A minibinder against a DUF3750 domain-containing protein

The target was a DUF3750 domain-containing protein from Bdellovibrionota.

Target sequence: MKILMITSLFILSSCSSNGSWRTASRKSAEIAPKPQDLKESIVQVYGARAFSWRGYFGIHPWVSWKRKDEKEYTVAQVIGWNLRRSPTSVSVKKDLPDRYWYGNKPTIYQTLRGEKADKVIDHLEKLIKKYPRGGTYRVFPGPNSNTFVDYLIRNTDELTVELPPHAVGKDFLADSIMFDKSPGGMGFQFSLYGLLGLTLGVTEGIEVNILGLVFGIDFLRPALKLPIIGRLGFPDA

Starting binder sequence: GLKELLRILIAALTIQMALTQGSLEDVQKAQKEAGDNATDEERDMDEFLIEQYKDAYKLLSDIRSASQKMLAAQ

All structures and binding effects described here were predicted by computation, and none was measured.

The first round put phenylalanine in place of the binder's Asp46 and methionine in place of Leu60, and predicted affinity rose greatly. Asp46 had formed a hydrogen bond with target Trp21 and a salt bridge with target Arg22, whereas Phe46 rested against the tryptophan. Met60 reached target Phe140, where leucine had found no lasting partner. Covering these aromatic side chains plausibly outweighed the lost polar bonds, although neither change was tested alone. The variant became the current lead.

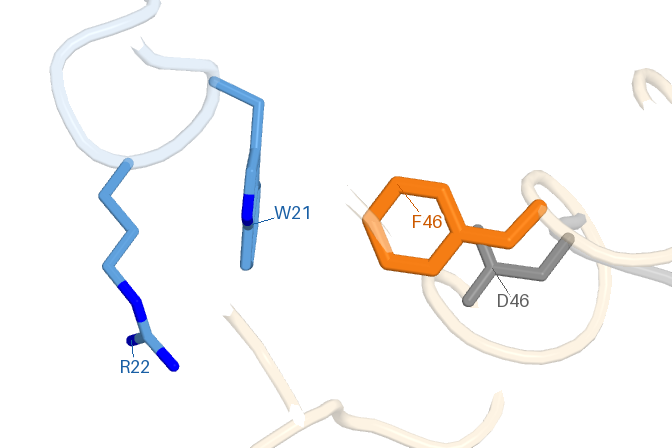
Phenylalanine (orange) in place of binder Asp46 (gray), with target Trp21 and Arg22 (blue). Each close-up shows one of several predicted models, with close polar atoms joined by dashes; the text counts only contacts that most of the models share.

The second round's variant, with proline in place of Gly35, was seemingly no different from the current lead when modelled with the target. This loop glycine had made no stable contact, and proline only grazed target Arg22. Glycine stayed.

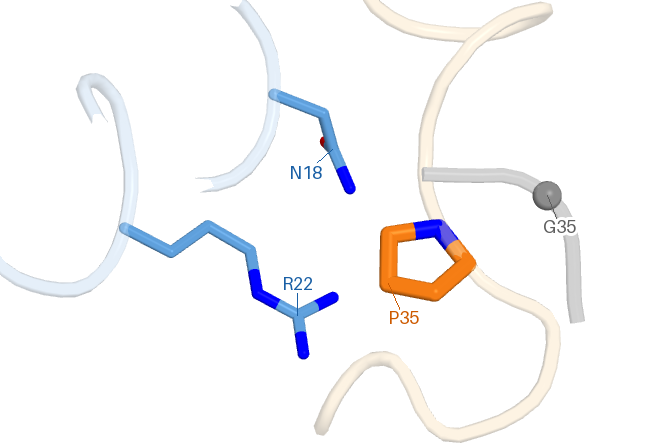
Proline in place of binder Gly35, with target Asn18 and Arg22.

When the third round put tryptophan in place of Glu47, binding was expected to weaken. A salt bridge from the binder's second helix to target Arg84 gave way to packing against target Leu83 and Arg84. The binder shifted, and its Leu13 and Gln16 lost contact with target Leu211. The bulky ring apparently could not make up for the charge pair and the disturbed fit, and it was dropped.

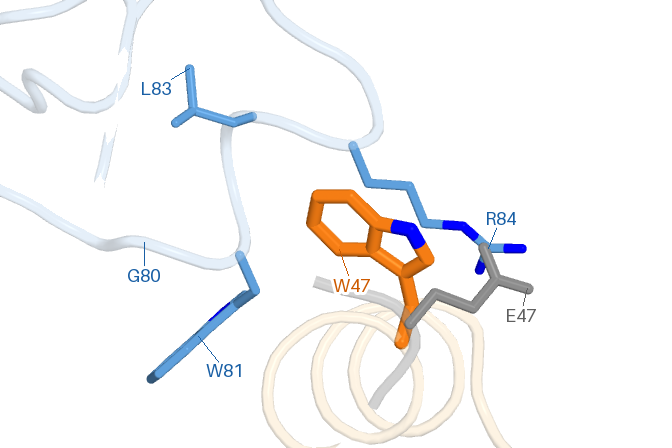
Tryptophan in place of binder Glu47, with target Leu83 and Arg84.

In the fourth round, a variant with phenylalanine in place of Ile8 and isoleucine in place of Gln52 was predicted to perform far worse than the current lead. Binder residue 8 moved from target Ile210 to Phe215. Gln52 had hydrogen-bonded to the backbone of target Tyr137 and Val139; isoleucine still touched both, but its side chain cannot form such bonds. That loss was a likely cause, though the effects could not be separated. Neither change was kept.

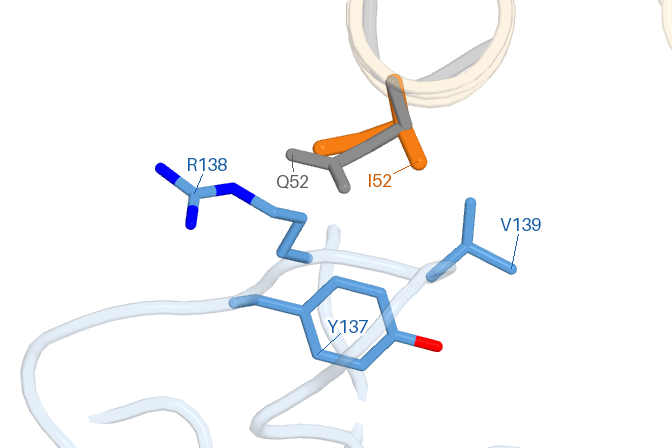
Isoleucine in place of binder Gln52, with target Tyr137, Arg138 and Val139.

With tyrosine in place of Gln52 and methionine in place of Leu59, the fifth round's binder ranked far below the current lead in predicted binding. Tyrosine bonded to the target backbone at Phe140 instead of Tyr137 and Val139. Met59 lost leucine's contact with target Phe140, as binder Ala56 and Met60 lost theirs. A relocated hydrogen bond seemed a poor exchange for the original arrangement, and both changes were discarded.

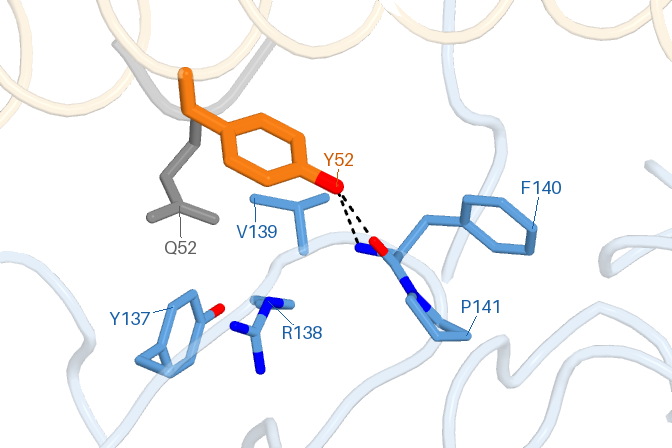
Tyrosine in place of binder Gln52, with target Tyr137 through Pro141.

Lysine in place of Leu9 and methionine in place of Leu19, in the sixth round, seemed to hurt modelled binding. Leu9 had lain against target Leu211, which lysine scarcely reached. Met19 retained target Phe57 and Ile228 but lost Gly55, and binder Asp26 lost its salt bridge to target Arg54. A charge beside a hydrophobic patch may have been costly, but either change could have contributed. Both leucines stayed.

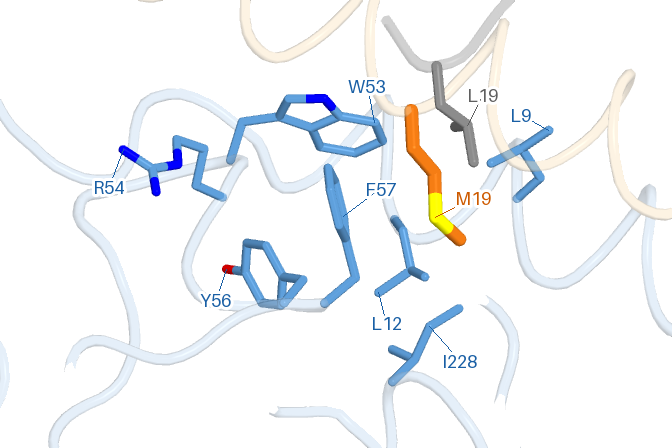
Methionine in place of binder Leu19, with target Arg54, Phe57 and Ile228.

The seventh round put leucine in place of Glu33, and predicted affinity was neither gained nor lost. Neither side chain engaged the target consistently from this spot on the first helix, which probably explained the indifference. The current lead stood.

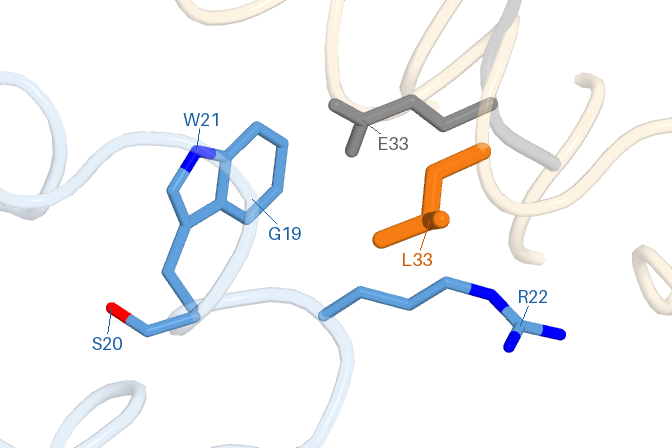
Leucine in place of binder Glu33, with target Trp21 and Arg22.

Modelled in the eighth round, the variant with tyrosine in place of Asp40 seemed to bind about as well as the current lead. Both residues merely brushed target Arg85, so the ring apparently found little to hold. It was not retained.

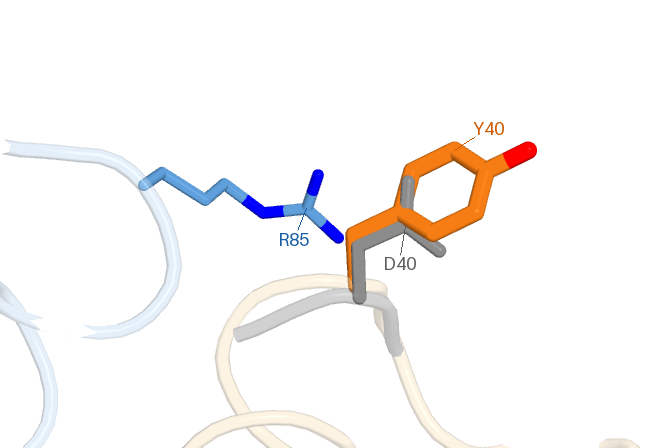
Tyrosine in place of binder Asp40, with target Arg85.

When the ninth round put valine in place of Ile8 and lysine in place of Phe48, binding was expected to weaken sharply. Ile8 had touched target Ile210, and Phe48 had nestled among target Gly80, Trp81, Arg84 and Tyr137. The variant could not be placed reliably on the target, leaving its contacts unknown. A positive charge among aromatic rings and beside an arginine was a plausible liability, although the smaller valine may also have mattered. Both were set aside.

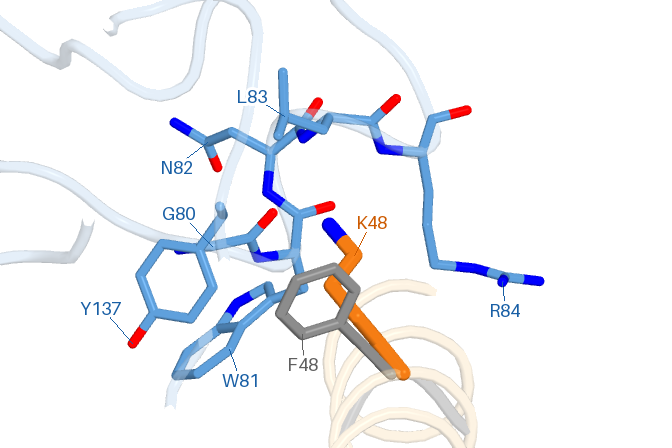
Lysine in place of binder Phe48, laid onto the current lead's pose, with target Gly80, Trp81, Arg84 and Tyr137.

In the tenth round, a variant with valine in place of Phe48 and asparagine in place of Gln52 was predicted to perform on par with the current lead. Valine still met target Trp81, Arg84 and Tyr137, while asparagine preserved the hydrogen bond to the backbone of target Val139. Each smaller residue apparently kept the chemistry that mattered, hydrophobic in one case and an amide in the other. The current lead was unchanged.

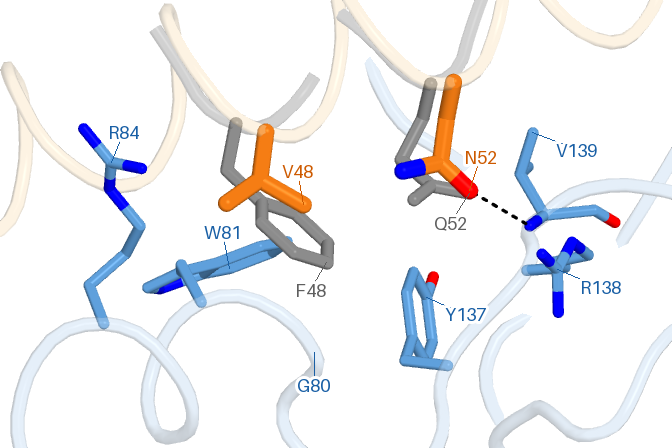
Valine and asparagine in place of binder Phe48 and Gln52, with target Trp81, Arg84, Tyr137 and Val139.

With glutamine in place of Asp40 and methionine in place of Gln52, the eleventh round's binder fell far below the current lead in predicted binding. Gln40 settled against target Arg85, but Met52 touched only target Val139, without hydrogen bonds, and the binder shifted. Although again paired with another change, the loss of the amide at position 52 was the likelier cause. Neither change went forward.

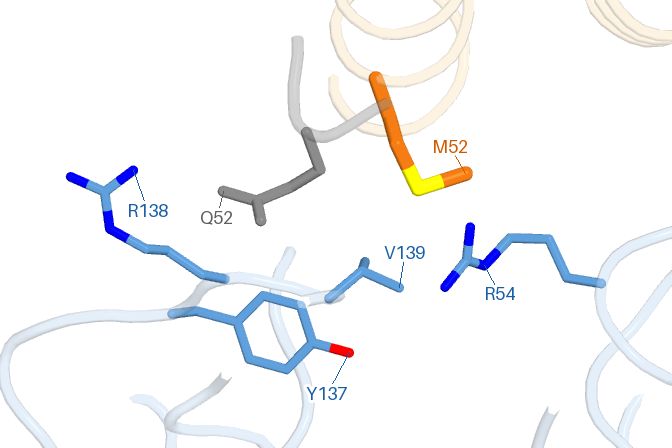
Methionine in place of binder Gln52, with target Tyr137, Arg138 and Val139.

Aspartate in place of Ala12 and glutamate in place of Leu49, in the twelfth round, seemed neutral for computed binding. Asp12 met target Leu213 more fully than alanine had, and binder residue 49 traded target Phe51 for Trp21 and Trp81. The binder moved, gaining contacts with target Trp53 and Tyr56 that perhaps offset losses elsewhere. The pair was not adopted.

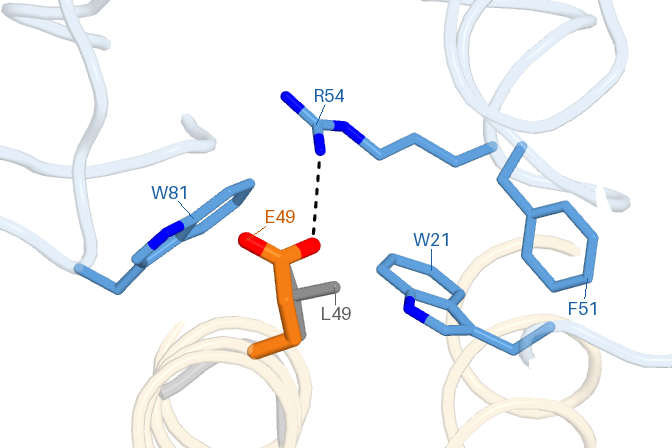
Glutamate in place of binder Leu49, with target Trp21, Phe51 and Trp81.

The thirteenth round put alanine in place of Leu13, and predicted affinity rose as a result. Leucine had pressed against target Leu211, which alanine hardly touched, but binder Ala12, Met60 and Ile63 now closed around that residue. Removing bulk probably let both helices approach it. This variant became the current lead, carrying Ala13 along with Phe46 and Met60.

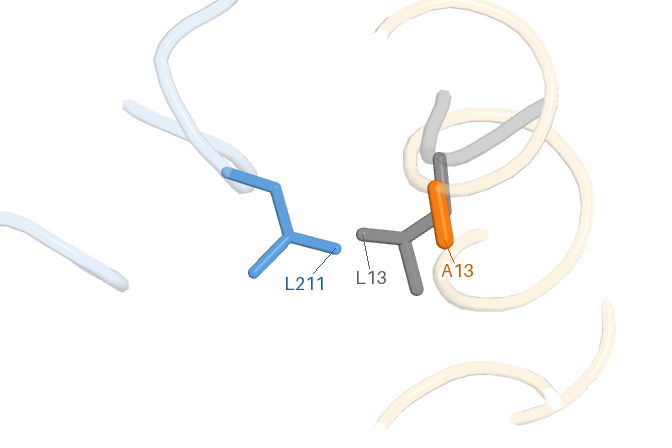
Alanine in place of binder Leu13, with target Leu211.

The fourteenth round's variant, with phenylalanine in place of Tyr53, seemingly matched the current lead in modelled binding. Without the hydroxyl, the ring lost target Arg54 but stayed against target Val139, suggesting that the arginine contact added little. Tyrosine remained.

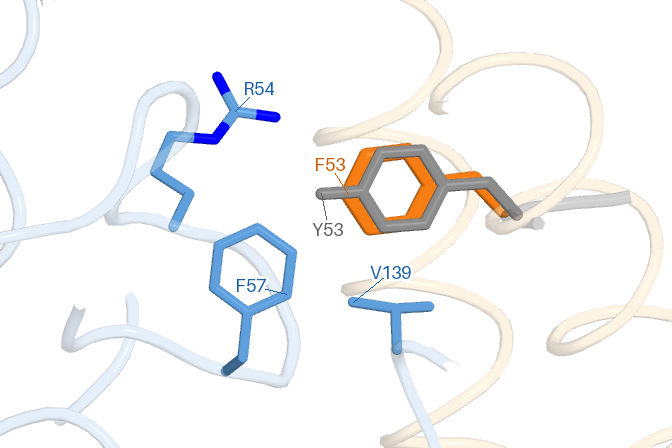
Phenylalanine in place of binder Tyr53, with target Arg54, Phe57 and Val139.

When the fifteenth round put phenylalanine in place of Leu5, binding was expected to persist much as before. Leucine had no regular partner, and the larger ring only skimmed target Leu196, presumably too lightly to matter. The change was left out.

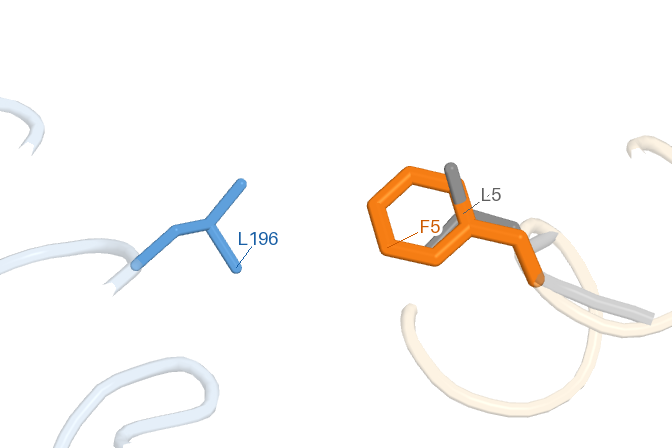
Phenylalanine in place of binder Leu5, with target Leu196.

In the sixteenth round, the variant with glutamine in place of Asp44 was predicted to perform about as well as the current lead. Salt bridges to target Arg84 and Arg85 gave way to a hydrogen bond and packing with Arg84 alone, implying that this charge was dispensable. The current lead kept its aspartate.

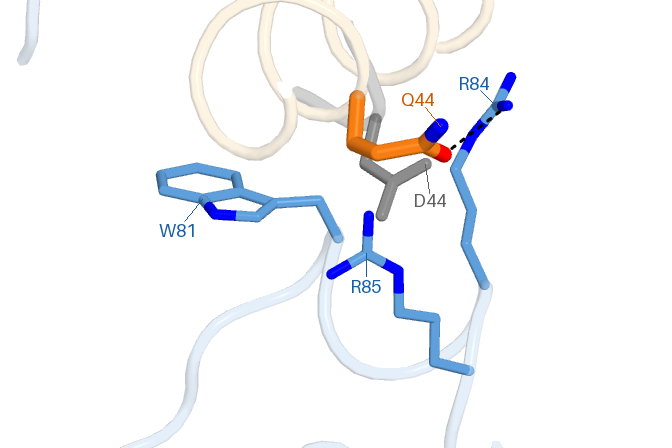
Glutamine in place of binder Asp44, with target Arg84 and Arg85.

With phenylalanine in place of Ala30 and tryptophan in place of Asp44, the seventeenth round's binder ranked alongside the current lead in predicted binding. Phe30 kept alanine's contact with target Trp21, added a backbone hydrogen bond to it and reached target Phe51. Trp44 lay against target Arg84 and Arg85 without the salt bridges, while binder Phe48 parted from that Arg84. Gains and losses may have cancelled, and neither change was kept.

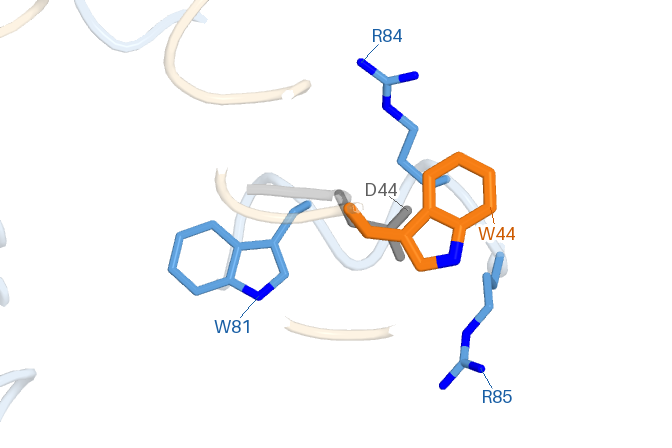
Tryptophan in place of binder Asp44, with target Trp81, Arg84 and Arg85.

The best design overall came from the thirteenth round. It combined Ala13, Phe46 and Met60, had a confidently modelled interface, and was predicted to bind far better than the start.

Final binder sequence: GLKELLRILIAAATIQMALTQGSLEDVQKAQKEAGDNATDEERDMFEFLIEQYKDAYKLMSDIRSASQKMLAAQ

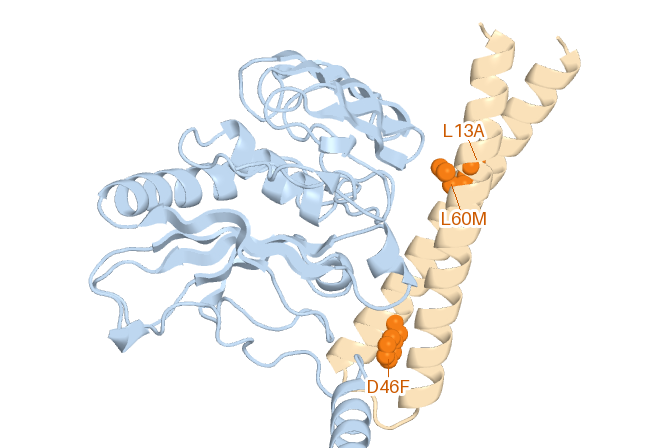
The final complex, with the target pale blue, the binder pale orange and the side chains that differ from the start as orange spheres.

Against this target, the predictions favored two helices with a largely hydrophobic face and selected polar anchors. On the second helix, that meant an aromatic residue at 46 against target Trp21 together with methionine at 60 against target Phe140, and a hydrophobic residue at 48 beside target Trp81 and Tyr137. The favored anchors were glutamate at 47, paired with target Arg84, and an amide at 52 able to bond to the backbone of target Val139. On the first helix, they favored leucines at 9 and 19, facing target Leu211 and Phe57 respectively, and a small residue at 13 that left room for Leu211.

Binder positions 5, 33, 35, 44 and 53 tolerated the changes tried without predicted gain. The predictions argued against tryptophan at 47 and, less certainly because the changes came in pairs, against lysine at 9 or 48 and against giving up the amide at 52.